# Shaping a minibinder for arsenate reductase

How do you grip a surface that water already suits? This site on bacterial arsenate reductase mixes charged and small polar side chains with a few nonpolar ones, and a binder must compensate each polar group it buries for the water it displaces.

The target sequence: MSPCTIYHNPQCSTSRNALALMRERGVEPQIIEYLKTPPDRATLQSLIAASGRPVSDFVRRKEALFDELNLGGESVTDAERLDALAAHPRLLERPIVVTERGTRLGRPVDAVLDILPPTAA

The starting minibinder, 71 residues long: SFYAYYYMSPEQLLREARRIIRRAERKGFLPSFLRRAYREARRAVERGTFTYEIKENLIEQVDDYREALEQ

A model of the two together, with the target as the first chain:
């Protein structure tokens, strides 16, 4: 069985909700607290590509650093966004959930349901 | 904007949460985590126990579901 993973922040309610949902579906994931063990640039690029969502969705607009680095600017490239994410782990949107069925950004947390086992009837 | 939620009164935020819940339900989507956050926040307002953590959880759920509904 391939290991399931959550890129997690225990201080984030959405991240906690996603972990609880995984456990309700019988999945005990490897928990990566990305603020303590940040993924490198290559890992970030692979996760984002696997999610099918744009790089910009993974850059937290709620962080002051987002505005300070002008990461919402029209001329900012995905490569620059990836550089910023690799350099500043607090910018990373969470949770990111990986199972054998795929990769999802858990916002809203229901987005994770498609890659989890179904519930028992 | 997201920051606007933090300036809302608890009553305003509860009304916004209900609006988003109703939109989701009209589209046939059950917003379970937003409904849980709403009930917790509503009870906290009634009891005078509306904490920062409860407020932040509600804001996060409202914003996440609003964005999903705008797609």

Every structure and outcome here is a computed prediction, and nothing has been measured.

In the starting model, binder helix 4 runs past target S13, T14, R107 and P108. Helix 3 rests F33 against target N17, L21 and V109, while helix 1 reaches target K62. Each candidate alters the working design, meaning the best one so far. Residues belong to the binder unless marked as the target's.

## The loop before helix 3

What happens when the loop takes F29I and L30N?

Result: a predicted gain. Both old side chains graze target D110; afterwards N30 still does, while I29 has no lasting contact. Nearby, S32 gains a hydrogen bond to target D110, though E53 loses its salt bridge to target R16. The new loop may position helix 3 better, but neither substitution can be credited alone. Both enter the working design.

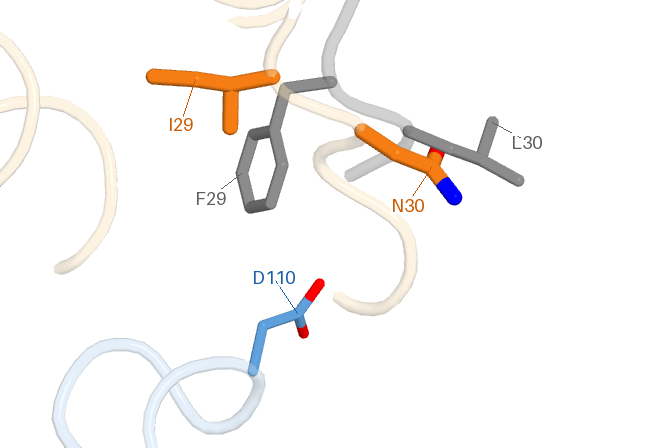
F29I and L30N near target D110, with old side chains in gray, new ones in orange and target residues in blue. Each close-up shows one of several predicted models, with close polar atoms joined by dashes; a bond that most other predictions lack is treated as absent in the text.

## Around target K62 and R107

How does helix 4 respond to E60H with D64L?

Result: a large predicted loss. In the working design, E60 forms salt bridges with target K62 and R107, while D64 pairs with target R107 and hydrogen-bonds to target T14. Without these acids, the binder cannot be placed reliably. Lost charge pairing is a likely cause, and the pair is dropped.

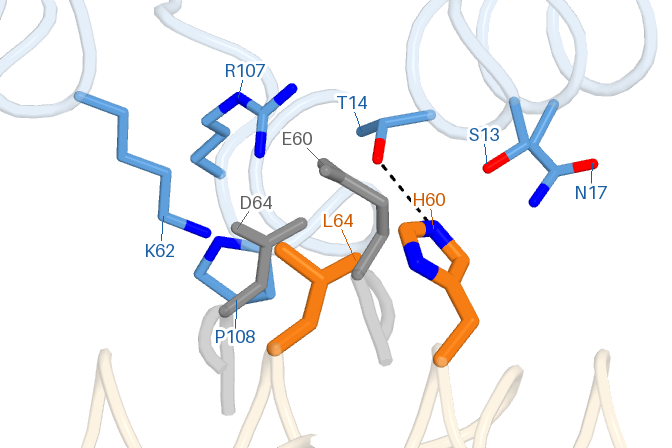
E60H and D64L with target T14, K62, R107 and P108.

What does F2Y do on helix 1?

Result: it is predicted to be harmless, with no real change. Either ring leans on target K62, so the hydroxyl appears to add little. The working design keeps F2.

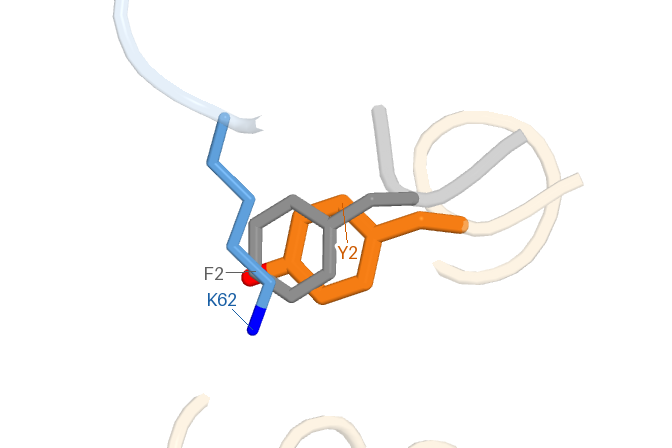
F2Y beside target K62.

## Where helices 3 and 4 meet the target

What follows from N57T?

Result: this substitution is predicted to be harmful. N57 hydrogen-bonds to target S13 and N17, whereas threonine only brushes that serine, probably for lack of reach. E60 gains a hydrogen bond to target T14, but E56, D63 and D64 each lose a polar contact. N57 stays.

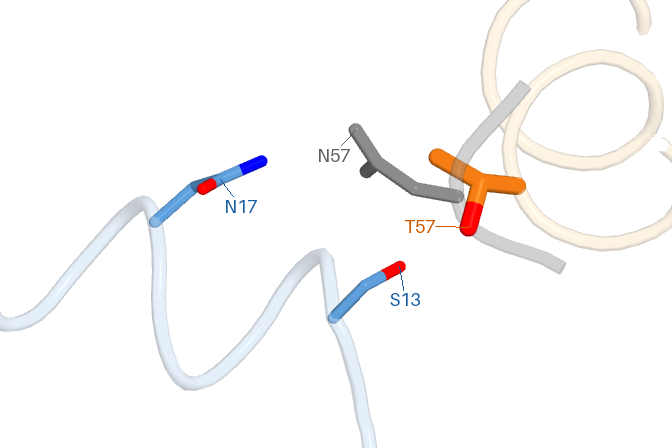
N57T with target S13 and N17.

How do S32D and Q61N fare together?

Result: the predicted loss is large. S32 gives up its hydrogen bond to target D110, and the shorter amide at 61 no longer bonds to target T14. New salt bridges to target R16 and R61 do not make up the difference. Repulsion between aspartates and lost reach could both contribute, and neither substitution is kept.

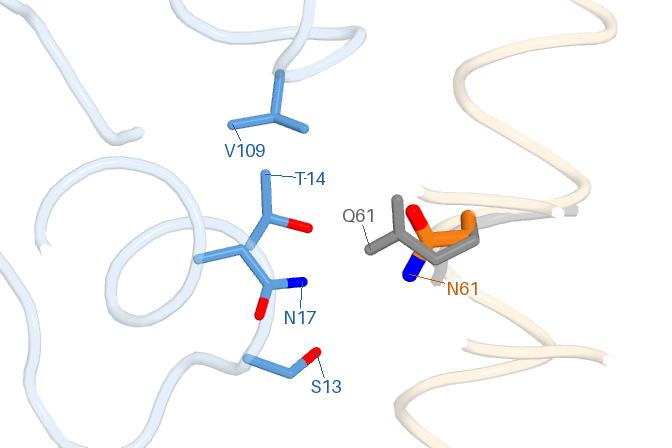
Q61N with target S13, T14, N17 and V109.

What about F33Y combined with Q61E?

Result: the pair is predicted to be very harmful. F33's packing and Q61's hydrogen bond to target T14 give way to a model with no dependable binding position. Burying an extra hydroxyl or charge may be costly, but there are no new contacts to check that against. The working design stands.

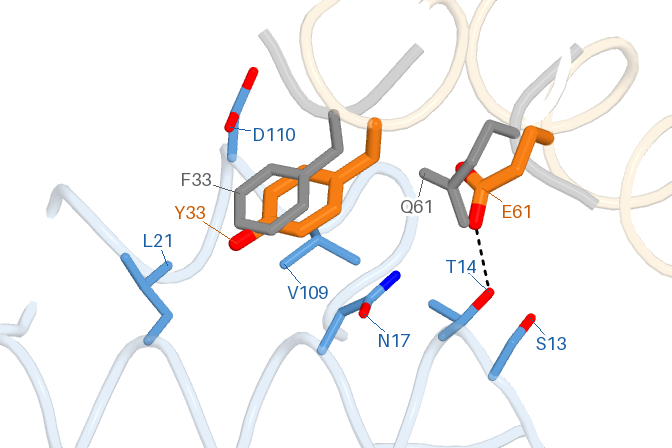
F33Y and Q61E with target T14, N17, L21 and V109.

What is the effect of S32D alongside A37G?

Result: a large predicted loss, so both are discarded. D32 merely skims target D110, where serine makes a hydrogen bond. Y3, E56 and Q61 also lose hydrogen bonds, although R36 gains a salt bridge to target E24. Position 37 has no steady contact either way, so any cost of glycine may come from loosening helix 3.

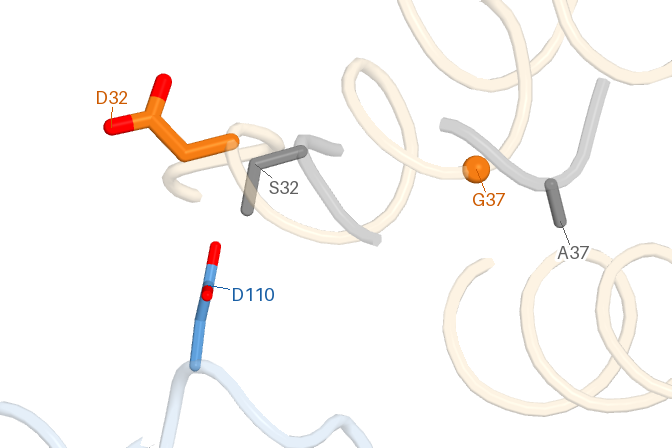
S32D and A37G, shown with target D110.

And if S32D comes with E56N?

Result: again the predicted loss is large, and the candidate is set aside. The hydrogen bonds from S32 to target D110 and from E56 to target S13 disappear, as does N57's to target N17. S32D is never tested alone, but its presence in these losses suggests that an acid is unwelcome beside target D110.

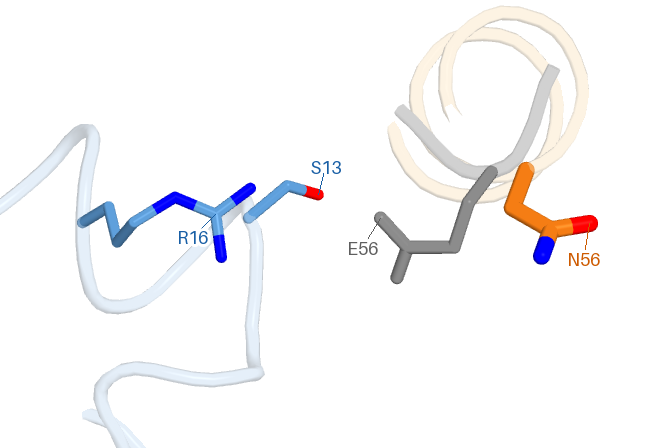
E56N with target S13 and R16.

How does the interface take F33W and N57F?

Result: together they are predicted to be very harmful. W33 retains the old ring's partners and adds a hydrogen bond to target D110. F57 lies against target S13, T14 and N17, but cannot hydrogen-bond as asparagine does, and E56, D64 and A68 lose contacts. Covering polar groups with a nonpolar ring may be the cost, though the two effects are not separated. The pair is not adopted.

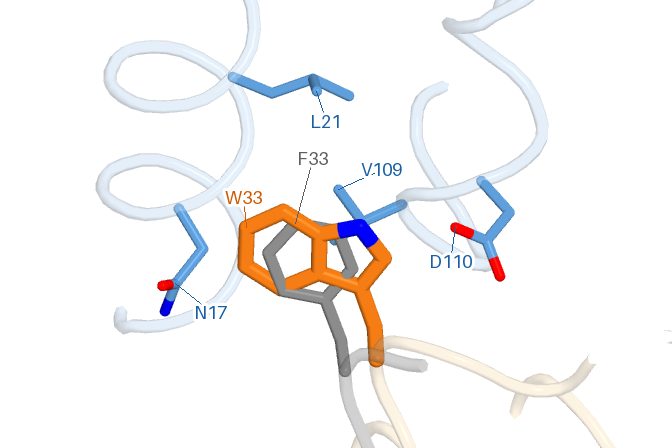
F33W with target N17, L21, V109 and D110.

What does D64W do by itself?

Result: a large predicted loss. D64 fits against target R107 and P108 while its carboxylate links target T14 and R107. With tryptophan, the model finds no trustworthy arrangement. As with the earlier leucine, the charge is gone, which suggests that this spot needs a compact acid. D64 remains.

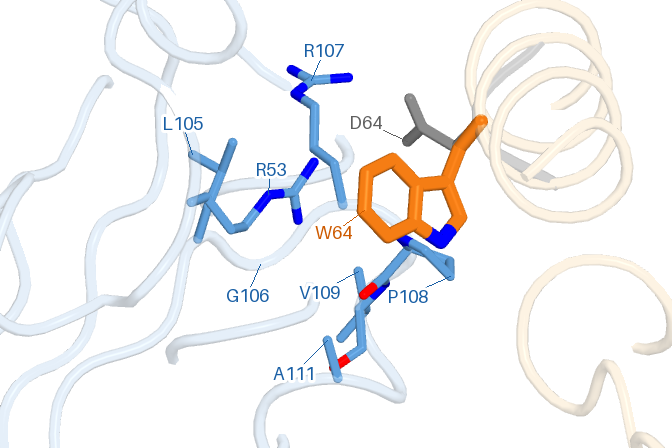
D64W laid onto the working design's pose, with target residues including R107, P108 and V109.

How does N57S compare with the working design?

Result: it brings a predicted loss and is dropped. Serine makes only glancing contact with target S13, replacing neither of asparagine's hydrogen bonds, and E56 loses its own bond to that residue. Like threonine, it seems too short to span target S13 and N17.

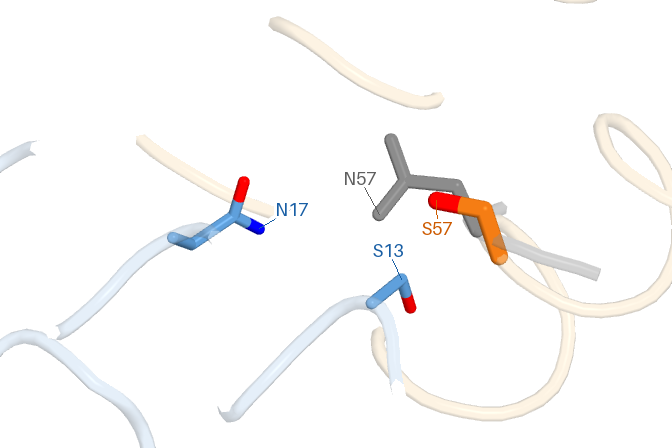
N57S with target S13 and N17.

What comes of the neighbouring substitutions E56Q and N57H?

Result: the combination is predicted to be harmful. Neither new residue holds on to target S13, and the binder shifts. Q61 now bonds to target N17 and D64 to target S13, but helix 1 leaves target K62 and E60 parts from target R107. The original pair may help align helix 4, and it is retained.

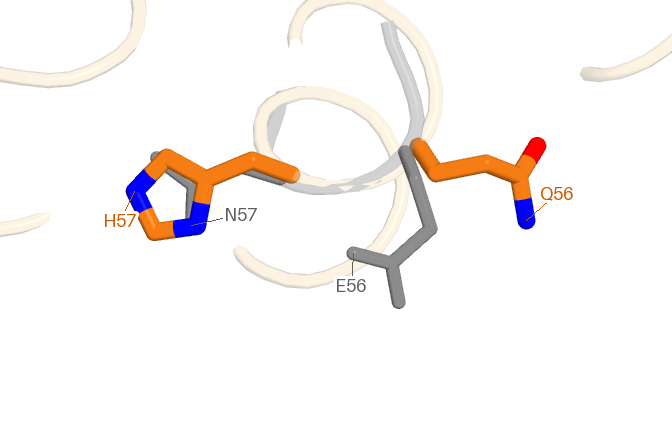
E56Q and N57H, with the old binder laid onto the new pose and no target residue near enough to draw.

What does F33Y do on its own?

Result: a predicted loss, so it is not kept. Tyrosine still meets target N17 and V109 but loses target L21, and the hydrogen bonds from E56 to target S13 and N57 to target N17 go too. A hydroxyl at the ring's tip may sit poorly by the nonpolar leucine.

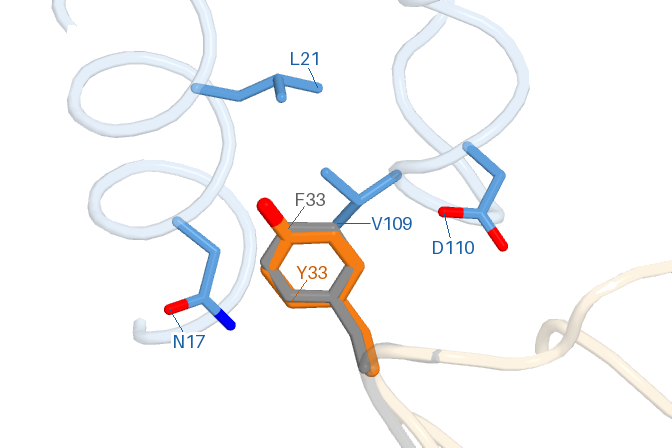
F33Y with target N17, L21, V109 and D110.

## Around target V109 and D110

Back in the loop, what does N30R bring?

Result: arginine is predicted to be harmful. It could in principle pair with target D110, yet it only grazes that residue, just as asparagine does. E56 and N57 each lose a hydrogen bond, for reasons the local contacts do not explain. N30 stays.

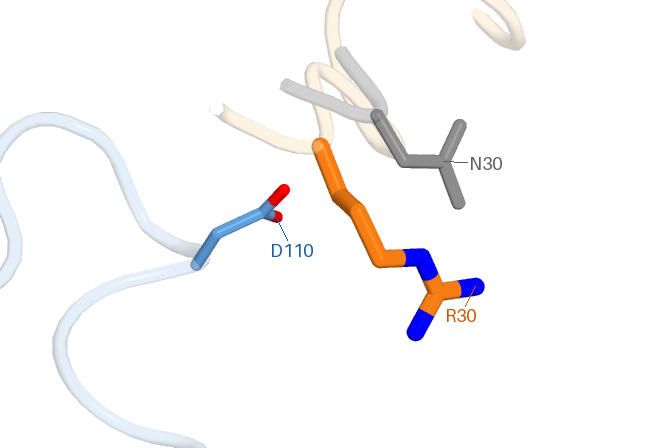
N30R near target D110.

How does Q61M fare on helix 4?

Result: it is predicted to be helpful. Methionine trades glutamine's hydrogen bond to target T14 for packing against the same residue. R36 also gains a salt bridge to target E24, and E60 settles against target S13. Threonine has a methyl group as well as a hydroxyl, so a flexible nonpolar neighbour may suit it. M61 joins the working design.

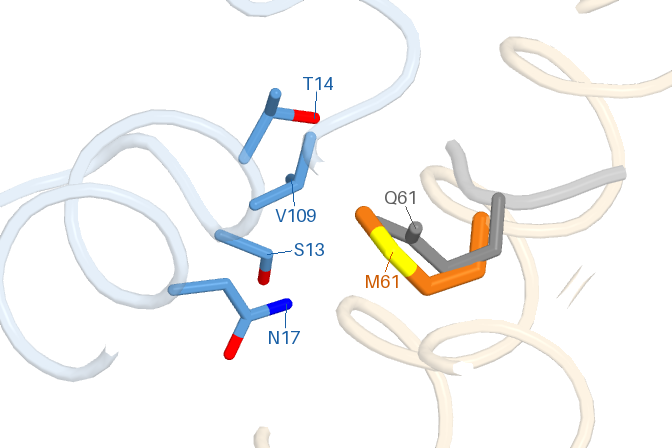
Q61M with target S13, T14, N17 and V109.

With M61 in place, what do F2Y and F33W do?

Result: a predicted gain, and both are carried forward. Y2 rests on target K62 as phenylalanine does. W33 keeps target N17, L21 and V109, extends to target A20 and E24, and makes a backbone hydrogen bond with target D110. M61 now touches target V109 too.

Since F2Y alone changes little in an earlier design, the broader ring at 33 is the likelier contributor, though it is not isolated. The earlier loss with W33 may reflect the accompanying F57 or the absence of M61.

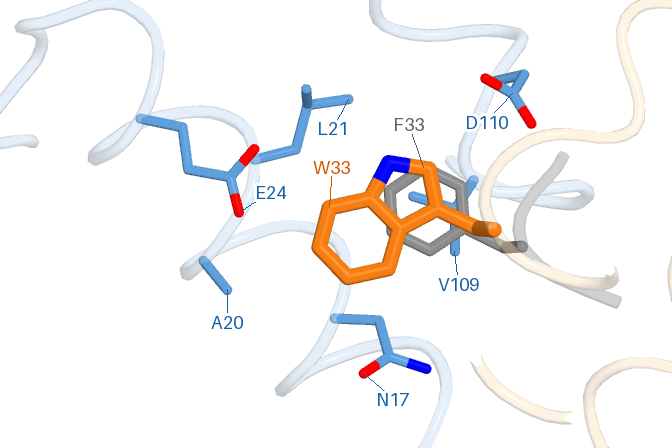
F33W with target N17, A20, L21, E24, V109 and D110.

What happens with Y65G?

Result: a large predicted loss. Y65 lies on target P108 and hydrogen-bonds to both the backbone and side chain of target D110. With glycine, the binder's placement becomes uncertain, plausibly because those contacts vanish and helix 4 is less stable. Y65 is kept.

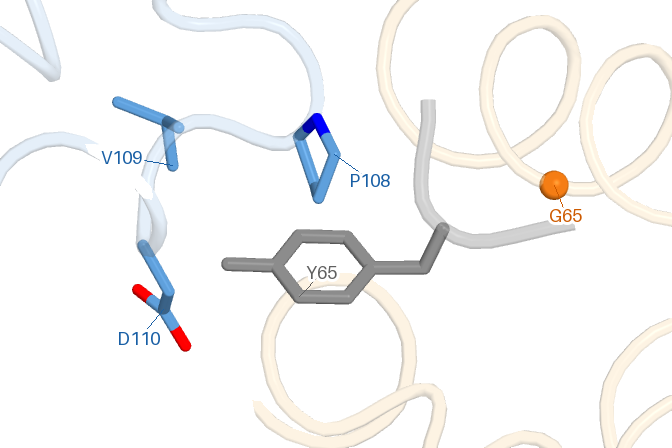
Y65G with target P108, V109 and D110.

## The whole interface

The best design carries F2Y, F29I, L30N, F33W and Q61M. It represents a large predicted gain over the start, and its interface is modelled with confidence.

Its sequence: SYYAYYYMSPEQLLREARRIIRRAERKGINPSWLRRAYREARRAVERGTFTYEIKENLIEMVDDYREALEQ

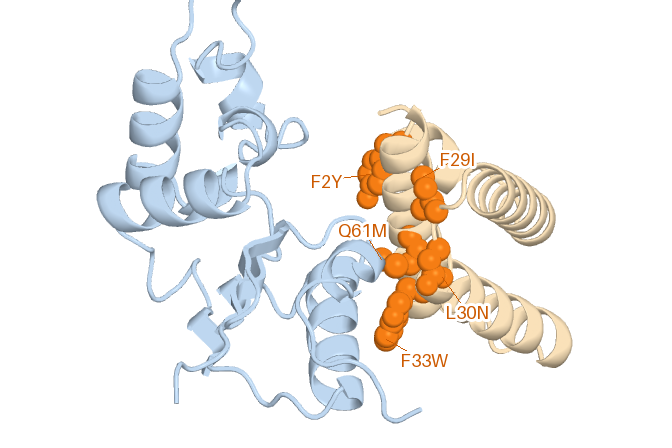
The final complex, with the target in pale blue, the binder in pale orange and side chains that differ from the start as orange spheres.

The predictions favor nonpolar packing surrounded by well-matched polar groups. For packing, that means a broad aromatic at 33 over target L21 and V109, methionine at 61 against target T14 and V109, and tyrosine at 65 across target P108 and D110. At position 2, either phenylalanine or tyrosine serves.

Among polar contacts, they favor aspartate at 64 between target T14 and R107, and asparagine at 57 beside target S13 and N17. Evidence from paired substitutions also supports an acid at 60 facing target R107, glutamate at 56 for target S13, and serine at 32 for target D110.

The changes to avoid, by these predictions, are an acid at 32, tyrosine at 33, short hydroxyl side chains or rings at 57, bulky nonpolar residues at 64, arginine at 30 and glycine at 65.